Tuning a nanobody against an archaeal aspartyl protease

The target is an aspartyl protease from Archaea, with this sequence: MPELPFIFEYKNYPLVPIKFLSKERETPMLDALLDSGGDFIVIPYAIAKYLKLKLEKAGCVDTAGGETTLCKSILTMVIYDEKRKFIYENLEIHVSDRNDLPVLLGRHPIFEDHEIVFKKHENKLILQPI

The starting nanobody, numbered sequentially and not by an antibody scheme, is: EVQLVESGGGLVQAGGSLRLSCAASGFDRVFDAVDWYRQAPGKQRVVVASIIGERLKMYSNSVKGRFTISRDNAKNTVYLQMNSLKPEDTAVYYCAAMLFSDDDFDYYDYWGQGTQVTVSS

The two are predicted to dock like this:
């Protein structure tokens, strides 16, 4: 039998409930936005501060427009519902120097690890492990 | 001297609602983040809701959909609206507030003394 999928409600936005953990802290559950156009996970600066993340100085780059700086960091991400969870340990993510964005789930690692199905008529978002 | 004071606790029947407040005094700056924790008798303290800035709200799975965190910056107060209360929500509720510094990884934590919530069946 194939591994059970995550099935989330899909109303207006493709939101995935997650939590983040660092050595120091953890968040409660938050809704993160699937972003097929992005390569990596991007989080707001305030969430990095809340988690007390260390930013890699050598891993900071400006975006093409020059309006935003992204710096690398490492954390644990958990995707879960009432029945199951999946844990990404030592996950490289990017921290924005801004706070006017949601948590963005780019293609790595979730789109690489899951078949993602949008069933609009059923209001379902399905993450099927590959 | 910064003080956080929780209020709004009490005894309520299952299915009822309460609104907790966490008011800051002795400090005019708004907090960058506020958590609500709860501690049931004999259990560890756990976070149930957080607000970072004005819009980033997070909830534990056990309270999502029933509890709503909000803030009123003019009053320097954070609220926890608790609806559809269950006996398992019985606990002392604490607010914890954070002021981020300009340094990357520093902030100051402040804690209230707690307010008791009791939900009868």
């Amino acid at each position: 039998m194939p591994e059970l999928p995550f099935i989330f409600e899909y109303k207006n936005y493709p939101l995935v409930p997650i939590k983040f953990l660092s050595k120091e802290r953890e968040t409660p559950m938050l809704d993160a936005l699937l972003d097929s156009g992005g390569d990596f996970i991007v989080i707001p600066y305030a969430i990095a501060k809340y988690l007390k993340l260390k930013l890699e100085k050598a891993g900071c780059v400006d975006t093409a427009g020059g309006e935003t700086t992204l710096c690398k960091s490492i954390l644990t991400m958990v995707i879960y519902d009432e029945k199951r969870k999946f844990i990404y340990e030592n996950l490289e993510i990017h921290v924005s120097d801004r706070n006017d964005l949601p948590v963005l789930l780019g293609r790595h690692p979730i789109f690489e690890d899951h078949e993602i199905v949008f069933k609009k008529h059923e209001n379902k978002l399905i993450l099927q492990p590959i | 001297e910064v003080q956080l004071v929780e209020s709004g606790g009490g005894l309520v029947q299952a299915g009822g609602s309460l609104r907790l407040s966490c008011a800051a005094s002795g400090f005019d700056r708004v907090f960058d983040a506020v958590d609500w924790y709860r501690q049931a008798p004999g259990k560890q303290r756990v976070v149930v809701a957080s607000i970072i800035g004005e819009r980033l709200k997070m909830y534990s799975n056990s309270v999502k959909g029933r509890f709503t965190i909000s803030r009123d910056n003019a009053k320097n107060t954070v609220y926890l609206q608790m609806n559809s209360l269950k006996p398992e929500d019985t606990a002392v509720y604490y607010c914890a507030a954070m002021l981020f510094s300009d340094d990357d990884f520093d902030y100051y934590d402040y804690w209230g003394q707690g307010t008791q919530v009791t939900v009868s069946s």

Every structure and binding outcome here is computed, and none comes from a measurement.

The first mutant is G53L, in the nanobody's CDR2 loop, where Gly53 makes no lasting contact with the target. The swap is expected to enhance affinity, and this mutant becomes the reference, the design on which further swaps are made and judged. The new leucine rests against target Ala46, so it probably helps by adding nonpolar surface where glycine offers none.

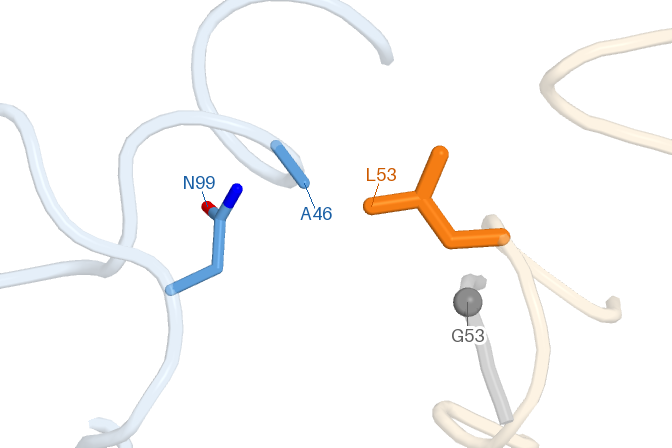
G53L, with the old residue in gray, the new side chain in orange, and target Ala46 and Asn99 in blue. These views use one predicted model apiece and draw its polar contacts as dashes; only those that persist from model to model count as bonds in the text.

I52F/Y107R changes Ile52 in CDR2, which lies against target Tyr50, and Tyr107 in CDR3, which touches target Lys52. The mutant scores far below the reference. The model cannot place it confidently on the target. A phenyl ring may crowd the interface, or arginine may be repelled by the lysine, but the two effects cannot be separated.

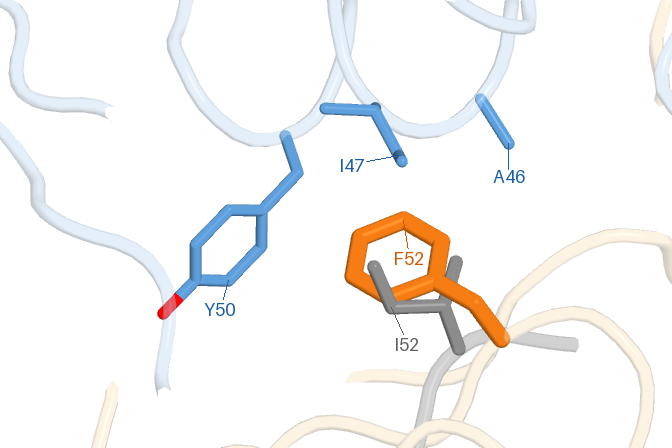
I52F beside target Ala46, Ile47 and Tyr50.

M98W/F100Y alters CDR3, where Met98 touches target Arg25, Tyr50 and Lys52, and Phe100 covers target Ala46, Lys49 and Tyr50. This pair comes out far behind in the prediction. No reliable complex emerges. Both replacements are larger, and there may be too little room around the target helix that carries Tyr50.

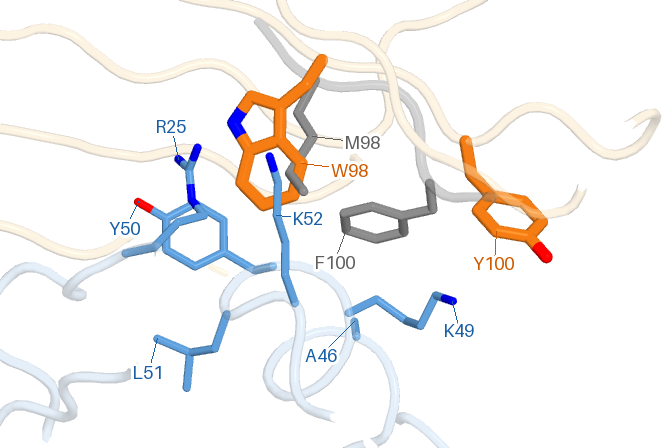
M98W/F100Y laid onto the earlier design's pose, with target Arg25, Ala46, Lys49, Tyr50 and Lys52.

In L56I/Y108T, the CDR2 residue Leu56 touches target Ile47, while Tyr108 in CDR3 has no steady partner. Predicted binding is improved, and both swaps join G53L in the reference. Ile56 still meets target Ile47, which binder Ile52 now reaches too, and Thr108 stays out of steady contact. The branching of isoleucine may suit this hydrophobic patch better, though an indirect effect of Thr108 is also possible.

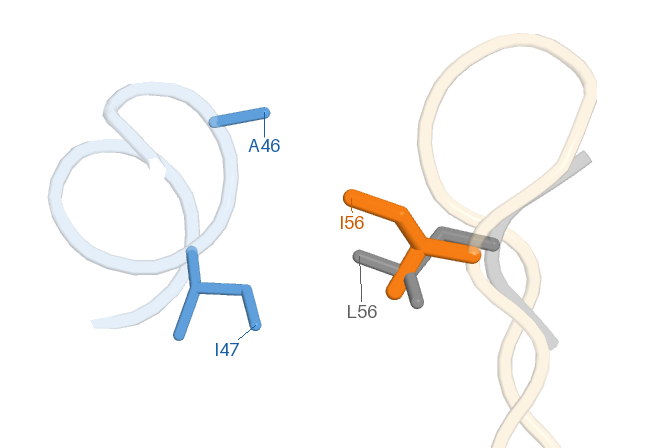
L56I near target Ala46 and Ile47.

D109E lengthens Asp109, a CDR3 residue that forms a salt bridge with target Arg25. Predicted binding is essentially unchanged, and the reference keeps aspartate. Glu109 makes the same bridge, and binder Met58 gains a contact with target Tyr50. The flexible arginine can apparently accommodate either acid.

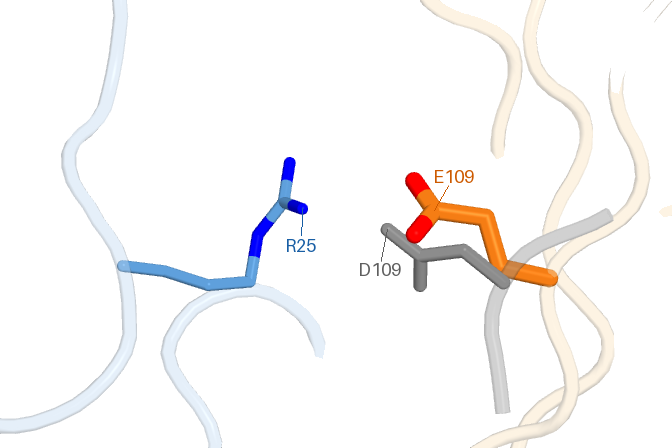
D109E with target Arg25.

I52M/M58V changes two CDR2 residues: Ile52, now set against target Ala46, Ile47 and Tyr50, and Met58, which lies along target Thr27, Pro28 and Leu30. The mutant is far less likely to bind, by the model. Its placement is too uncertain to give contacts. One swap removes a branch next to the backbone and the other adds one, so either could disturb the fit.

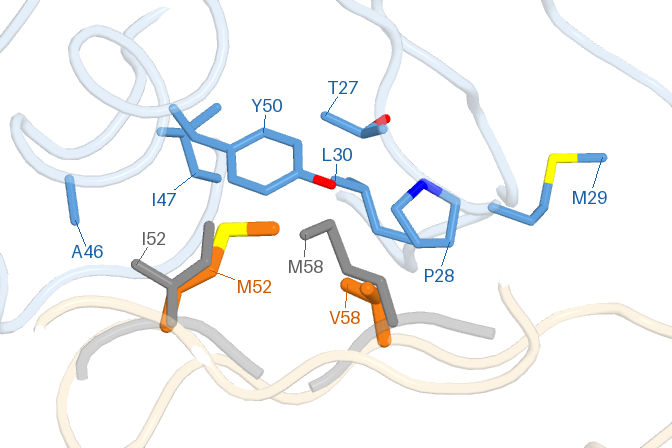
I52M/M58V with target Thr27 to Leu30, Ala46, Ile47 and Tyr50.

I52L/M98W replaces the same isoleucine along with Met98, which in the current reference touches target Tyr50. It scores below the reference. Leu52 keeps the isoleucine's partners, and Trp98 reaches target Arg25, Lys49 and Tyr50. However, binder Phe100 loses target Tyr50, and binder Asp109 loses its salt bridge. The indole may win its contacts at its neighbors' expense, although the leucine could share the blame.

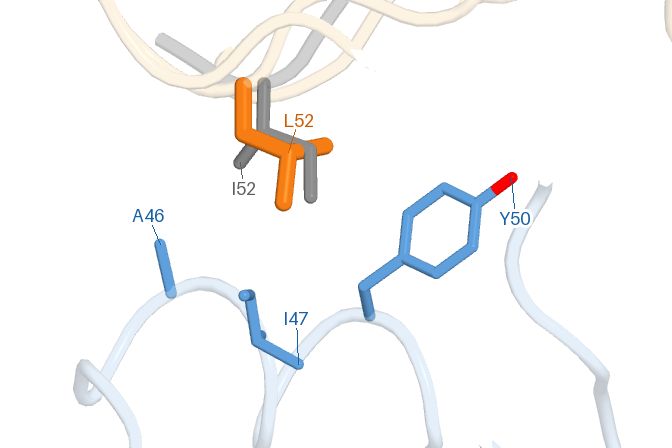
I52L against target Ala46, Ile47 and Tyr50.

I52M alone changes only the side chain that faces target Ala46, Ile47 and Tyr50. It is expected to reduce affinity. Methionine touches the same residues, and contacts appear between binder Arg55 and target Asp100 and between binder Met58 and target Ile47. But binder Ser50 loses its hydrogen bond to target Tyr50, which suggests that the compact isoleucine supports the local geometry. The drop is smaller than for I52M/M58V, implying that valine added to the damage there.

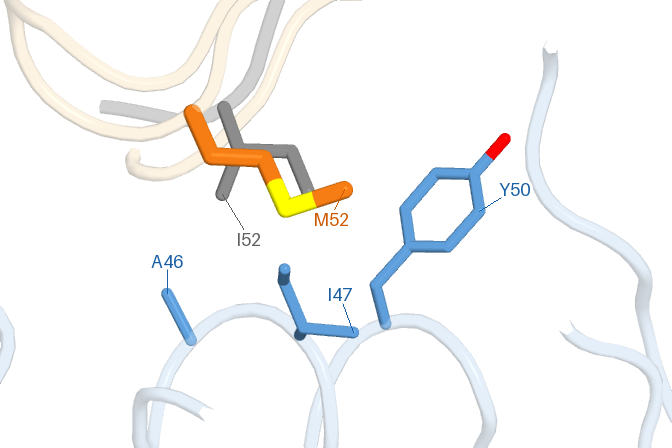
I52M against target Ala46, Ile47 and Tyr50.

F100L/D104Q acts on CDR3, where Phe100 rests on target Lys49 and Tyr50 and Asp104 only grazes that lysine. Predicted binding is reduced. Leu100 keeps the lysine but no longer reaches the tyrosine, while Gln104 remains peripheral. Lost aromatic packing is a plausible cause, as is the removal of a negative charge near the lysine.

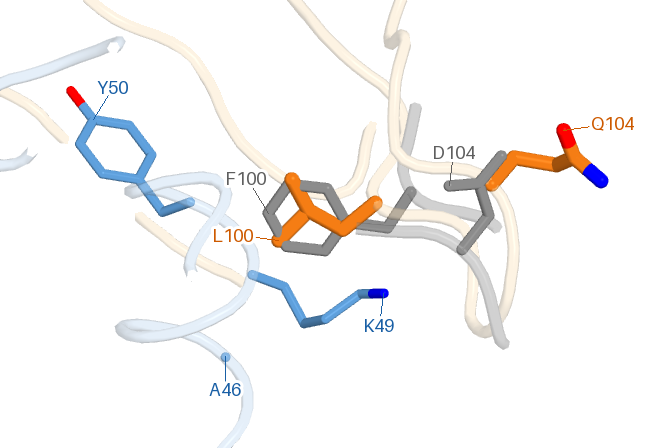
F100L/D104Q with target Ala46, Lys49 and Tyr50.

D35P/Y59R involves two kinds of polar contact. Asp35 in CDR1 forms a salt bridge with target Arg25 and both touches and hydrogen-bonds to target Tyr50, while Tyr59 in CDR2 pairs its backbone with that of target Met29. The mutant comes out far behind in the prediction. Arg59 preserves the backbone bond, but Pro35 merely leans on the tyrosine, and binder Lys64 loses its salt bridge to target Asp31. New packing by binder Val47 on target Glu26 and binder Ser50 on target Tyr50 seems unable to make up for the lost polar bonds.

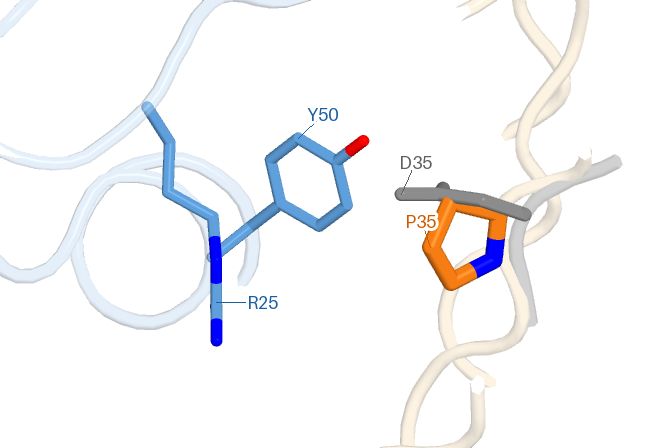
D35P with target Arg25 and Tyr50.

D35Y changes that aspartate alone, putting an aromatic ring in place of the partner of target Arg25 and Tyr50. Predicted binding is sharply reduced. The model finds no convincing arrangement of the two proteins. Together with the proline mutant, this suggests that the site needs a short acid able to engage both target side chains.

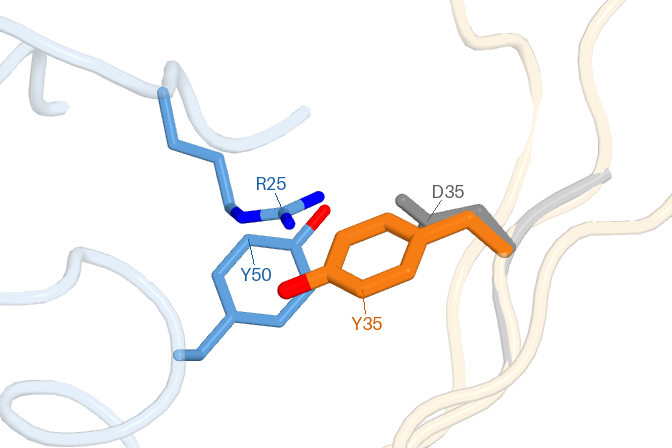
D35Y laid onto the earlier design's pose, with target Arg25 and Tyr50.

S50Y/F105Y introduces two tyrosines. Binder Ser50 in CDR2 touches target Pro28 and hydrogen-bonds to target Tyr50, while Phe105 in CDR3 nestles among target Tyr45, Ala48, Lys49, Lys52, Leu53 and Leu55. The mutant scores far below the reference, and no trustworthy pose results. A ring may not fit the serine's space, or an added hydroxyl may be unwelcome in the phenylalanine's pocket.

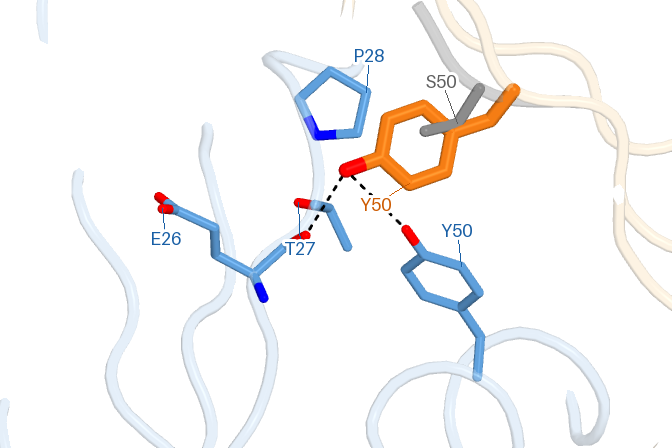
S50Y near target Glu26, Thr27, Pro28 and Tyr50.

In L53N/Y107W, binder Leu53 starts out against target Ala46 and Asn99. Binder Tyr107 hydrogen-bonds to target Arg25 and the backbone of target Tyr50, lies against that tyrosine and target Lys52, and bonds to the lysine through its own backbone. The prediction is about level, so the reference stands. Asn53 only brushes the leucine's partners. Trp107 rests on target Arg25 and Lys52 and bonds to the backbone of target Lys49, while binder Asp109 loses its salt bridge. Gains and losses may cancel, or both positions may be tolerant.

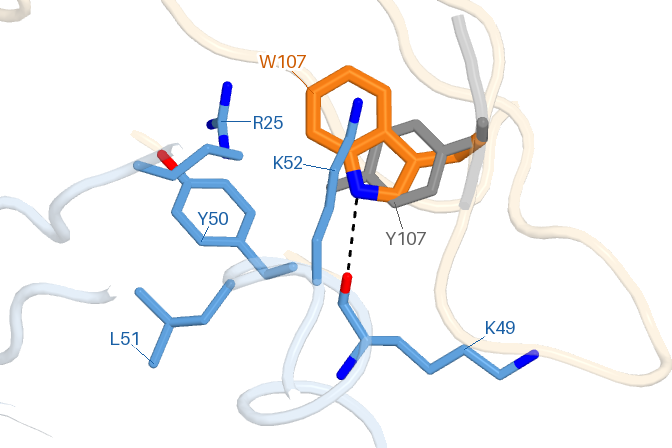
Y107W with target Arg25 and Lys49 to Lys52.

Y107L removes the ring and hydroxyl with which Tyr107 engages target Arg25, Tyr50 and Lys52. The mutant scores about the same as the reference and is not kept. Leucine touches those same residues without the hydrogen bonds, and the bridge from binder Asp109 again disappears. These polar links seem to add little, perhaps because water competes for them.

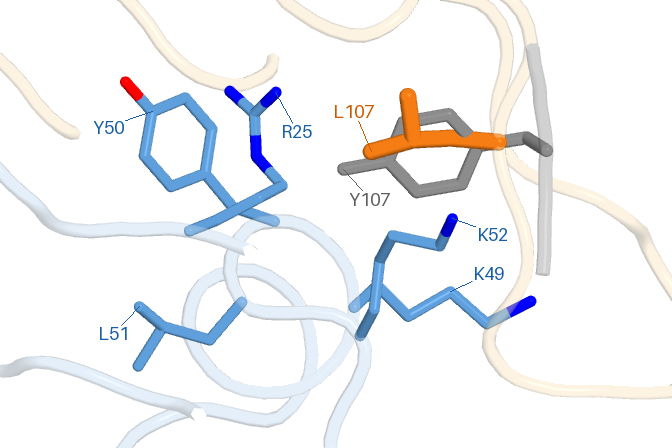
Y107L with target Arg25 and Lys49 to Lys52.

I56L/F100M restores leucine in place of Ile56, which touches target Ile47, and replaces the Phe100 ring that sits on target Lys49 and Tyr50. This mutant is less likely to bind, by the model. Leu56 makes only glancing contact, while Met100 retains the ring's partners. The result fits the earlier hints favoring Ile56 and Phe100, without showing which matters more.

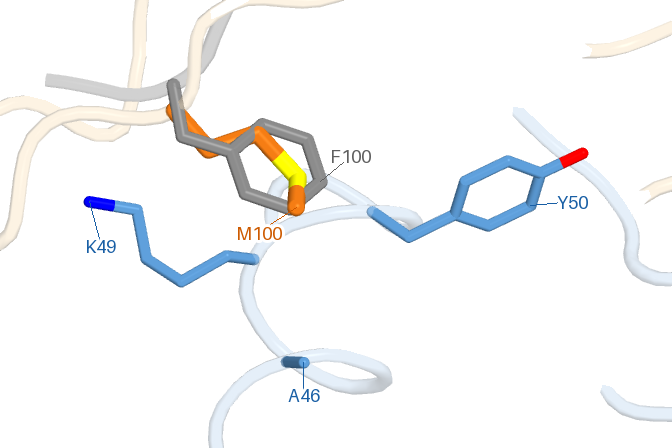
F100M with target Ala46, Lys49 and Tyr50.

Y107F takes just the hydroxyl from Tyr107, the neighbor of target Arg25, Tyr50 and Lys52. Expected affinity hardly moves, and tyrosine stays. Phe107 lies against the arginine and lysine, with the hydrogen bonds and the binder's Asp109 bridge gone. As with leucine, general packing appears to be enough here.

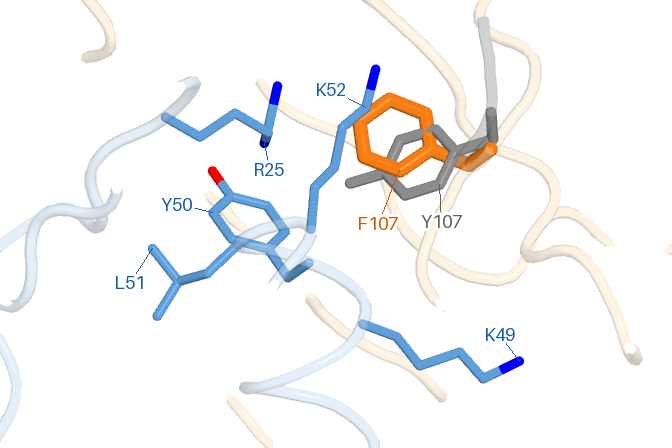
Y107F with target Arg25 and Lys49 to Lys52.

I52F/D102N enlarges Ile52, which faces target Ala46, Ile47 and Tyr50, and neutralizes Asp102, a CDR3 residue that skims target Lys49. It is expected to reduce affinity greatly. The model gives no dependable complex. Both mutants containing Phe52 fare this way, which points to crowding by the ring, although neither isolates it.

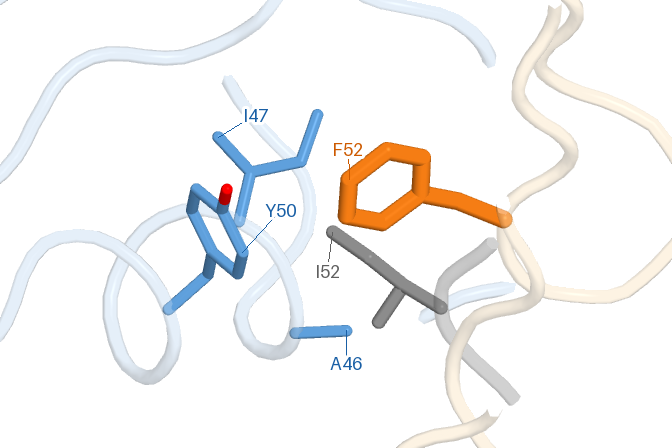
I52F with target Ala46, Ile47 and Tyr50.

V34A/M58A trims Val34 in CDR1, which has no persistent target contact, and Met58, which lies along target Thr27, Pro28 and Leu30. It comes out ahead in the prediction and becomes the reference. Ala58 keeps target Pro28 and Leu30, Ala34 still has no steady partner, and binder Ile52 loses target Ile47. The contacts do not explain the gain. A smaller side chain at either position might let the surfaces settle together more easily.

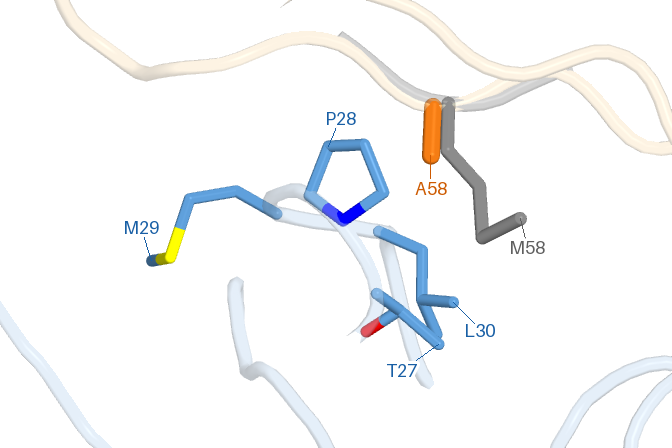
M58A with target Thr27, Pro28, Met29 and Leu30.

The best design overall carries V34A/G53L/L56I/M58A/Y108T. It scores far above the starting nanobody, and its interface is predicted with confidence. Its sequence is: EVQLVESGGGLVQAGGSLRLSCAASGFDRVFDAADWYRQAPGKQRVVVASIILERIKAYSNSVKGRFTISRDNAKNTVYLQMNSLKPEDTAVYYCAAMLFSDDDFDYTDYWGQGTQVTVSS

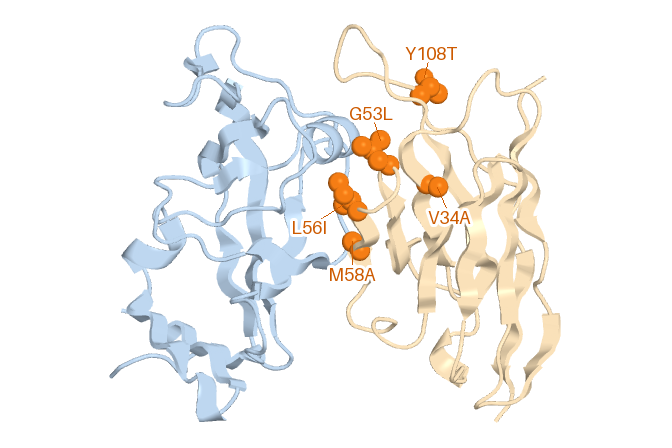
The whole final complex, with the target in pale blue, the nanobody in pale orange, and side chains that differ from the start as orange spheres.

The predictions favor a binder that fits closely around target Tyr50 and its helix. On the nanobody, this means a short acid at 35 to engage target Arg25 and Tyr50, a small hydrogen-bonding residue at 50, and isoleucine at 52. Met98, Phe100 and Phe105 supply further nonpolar packing, though the evidence for them, as for Ser50, comes from paired swaps. Binder position 53 does better with leucine than glycine, and the favored combinations include isoleucine at 56 and alanine at 58. Beside the helix, the best design keeps the backbone bond from Tyr59 to target Met29 and the salt bridge from Lys64 to target Asp31.

Binder position 107 accepts several large hydrophobic or aromatic side chains, and 109 accepts either acid. The predictions argue against giving up the acid at 35 or reshaping Ile52, and, less directly, against valine at 58, bulky rings at 50 or 98, and replacing Phe100 or Phe105. Near the target's Tyr50, they favor preserving shape and polar bonds over adding bulk to gain contacts.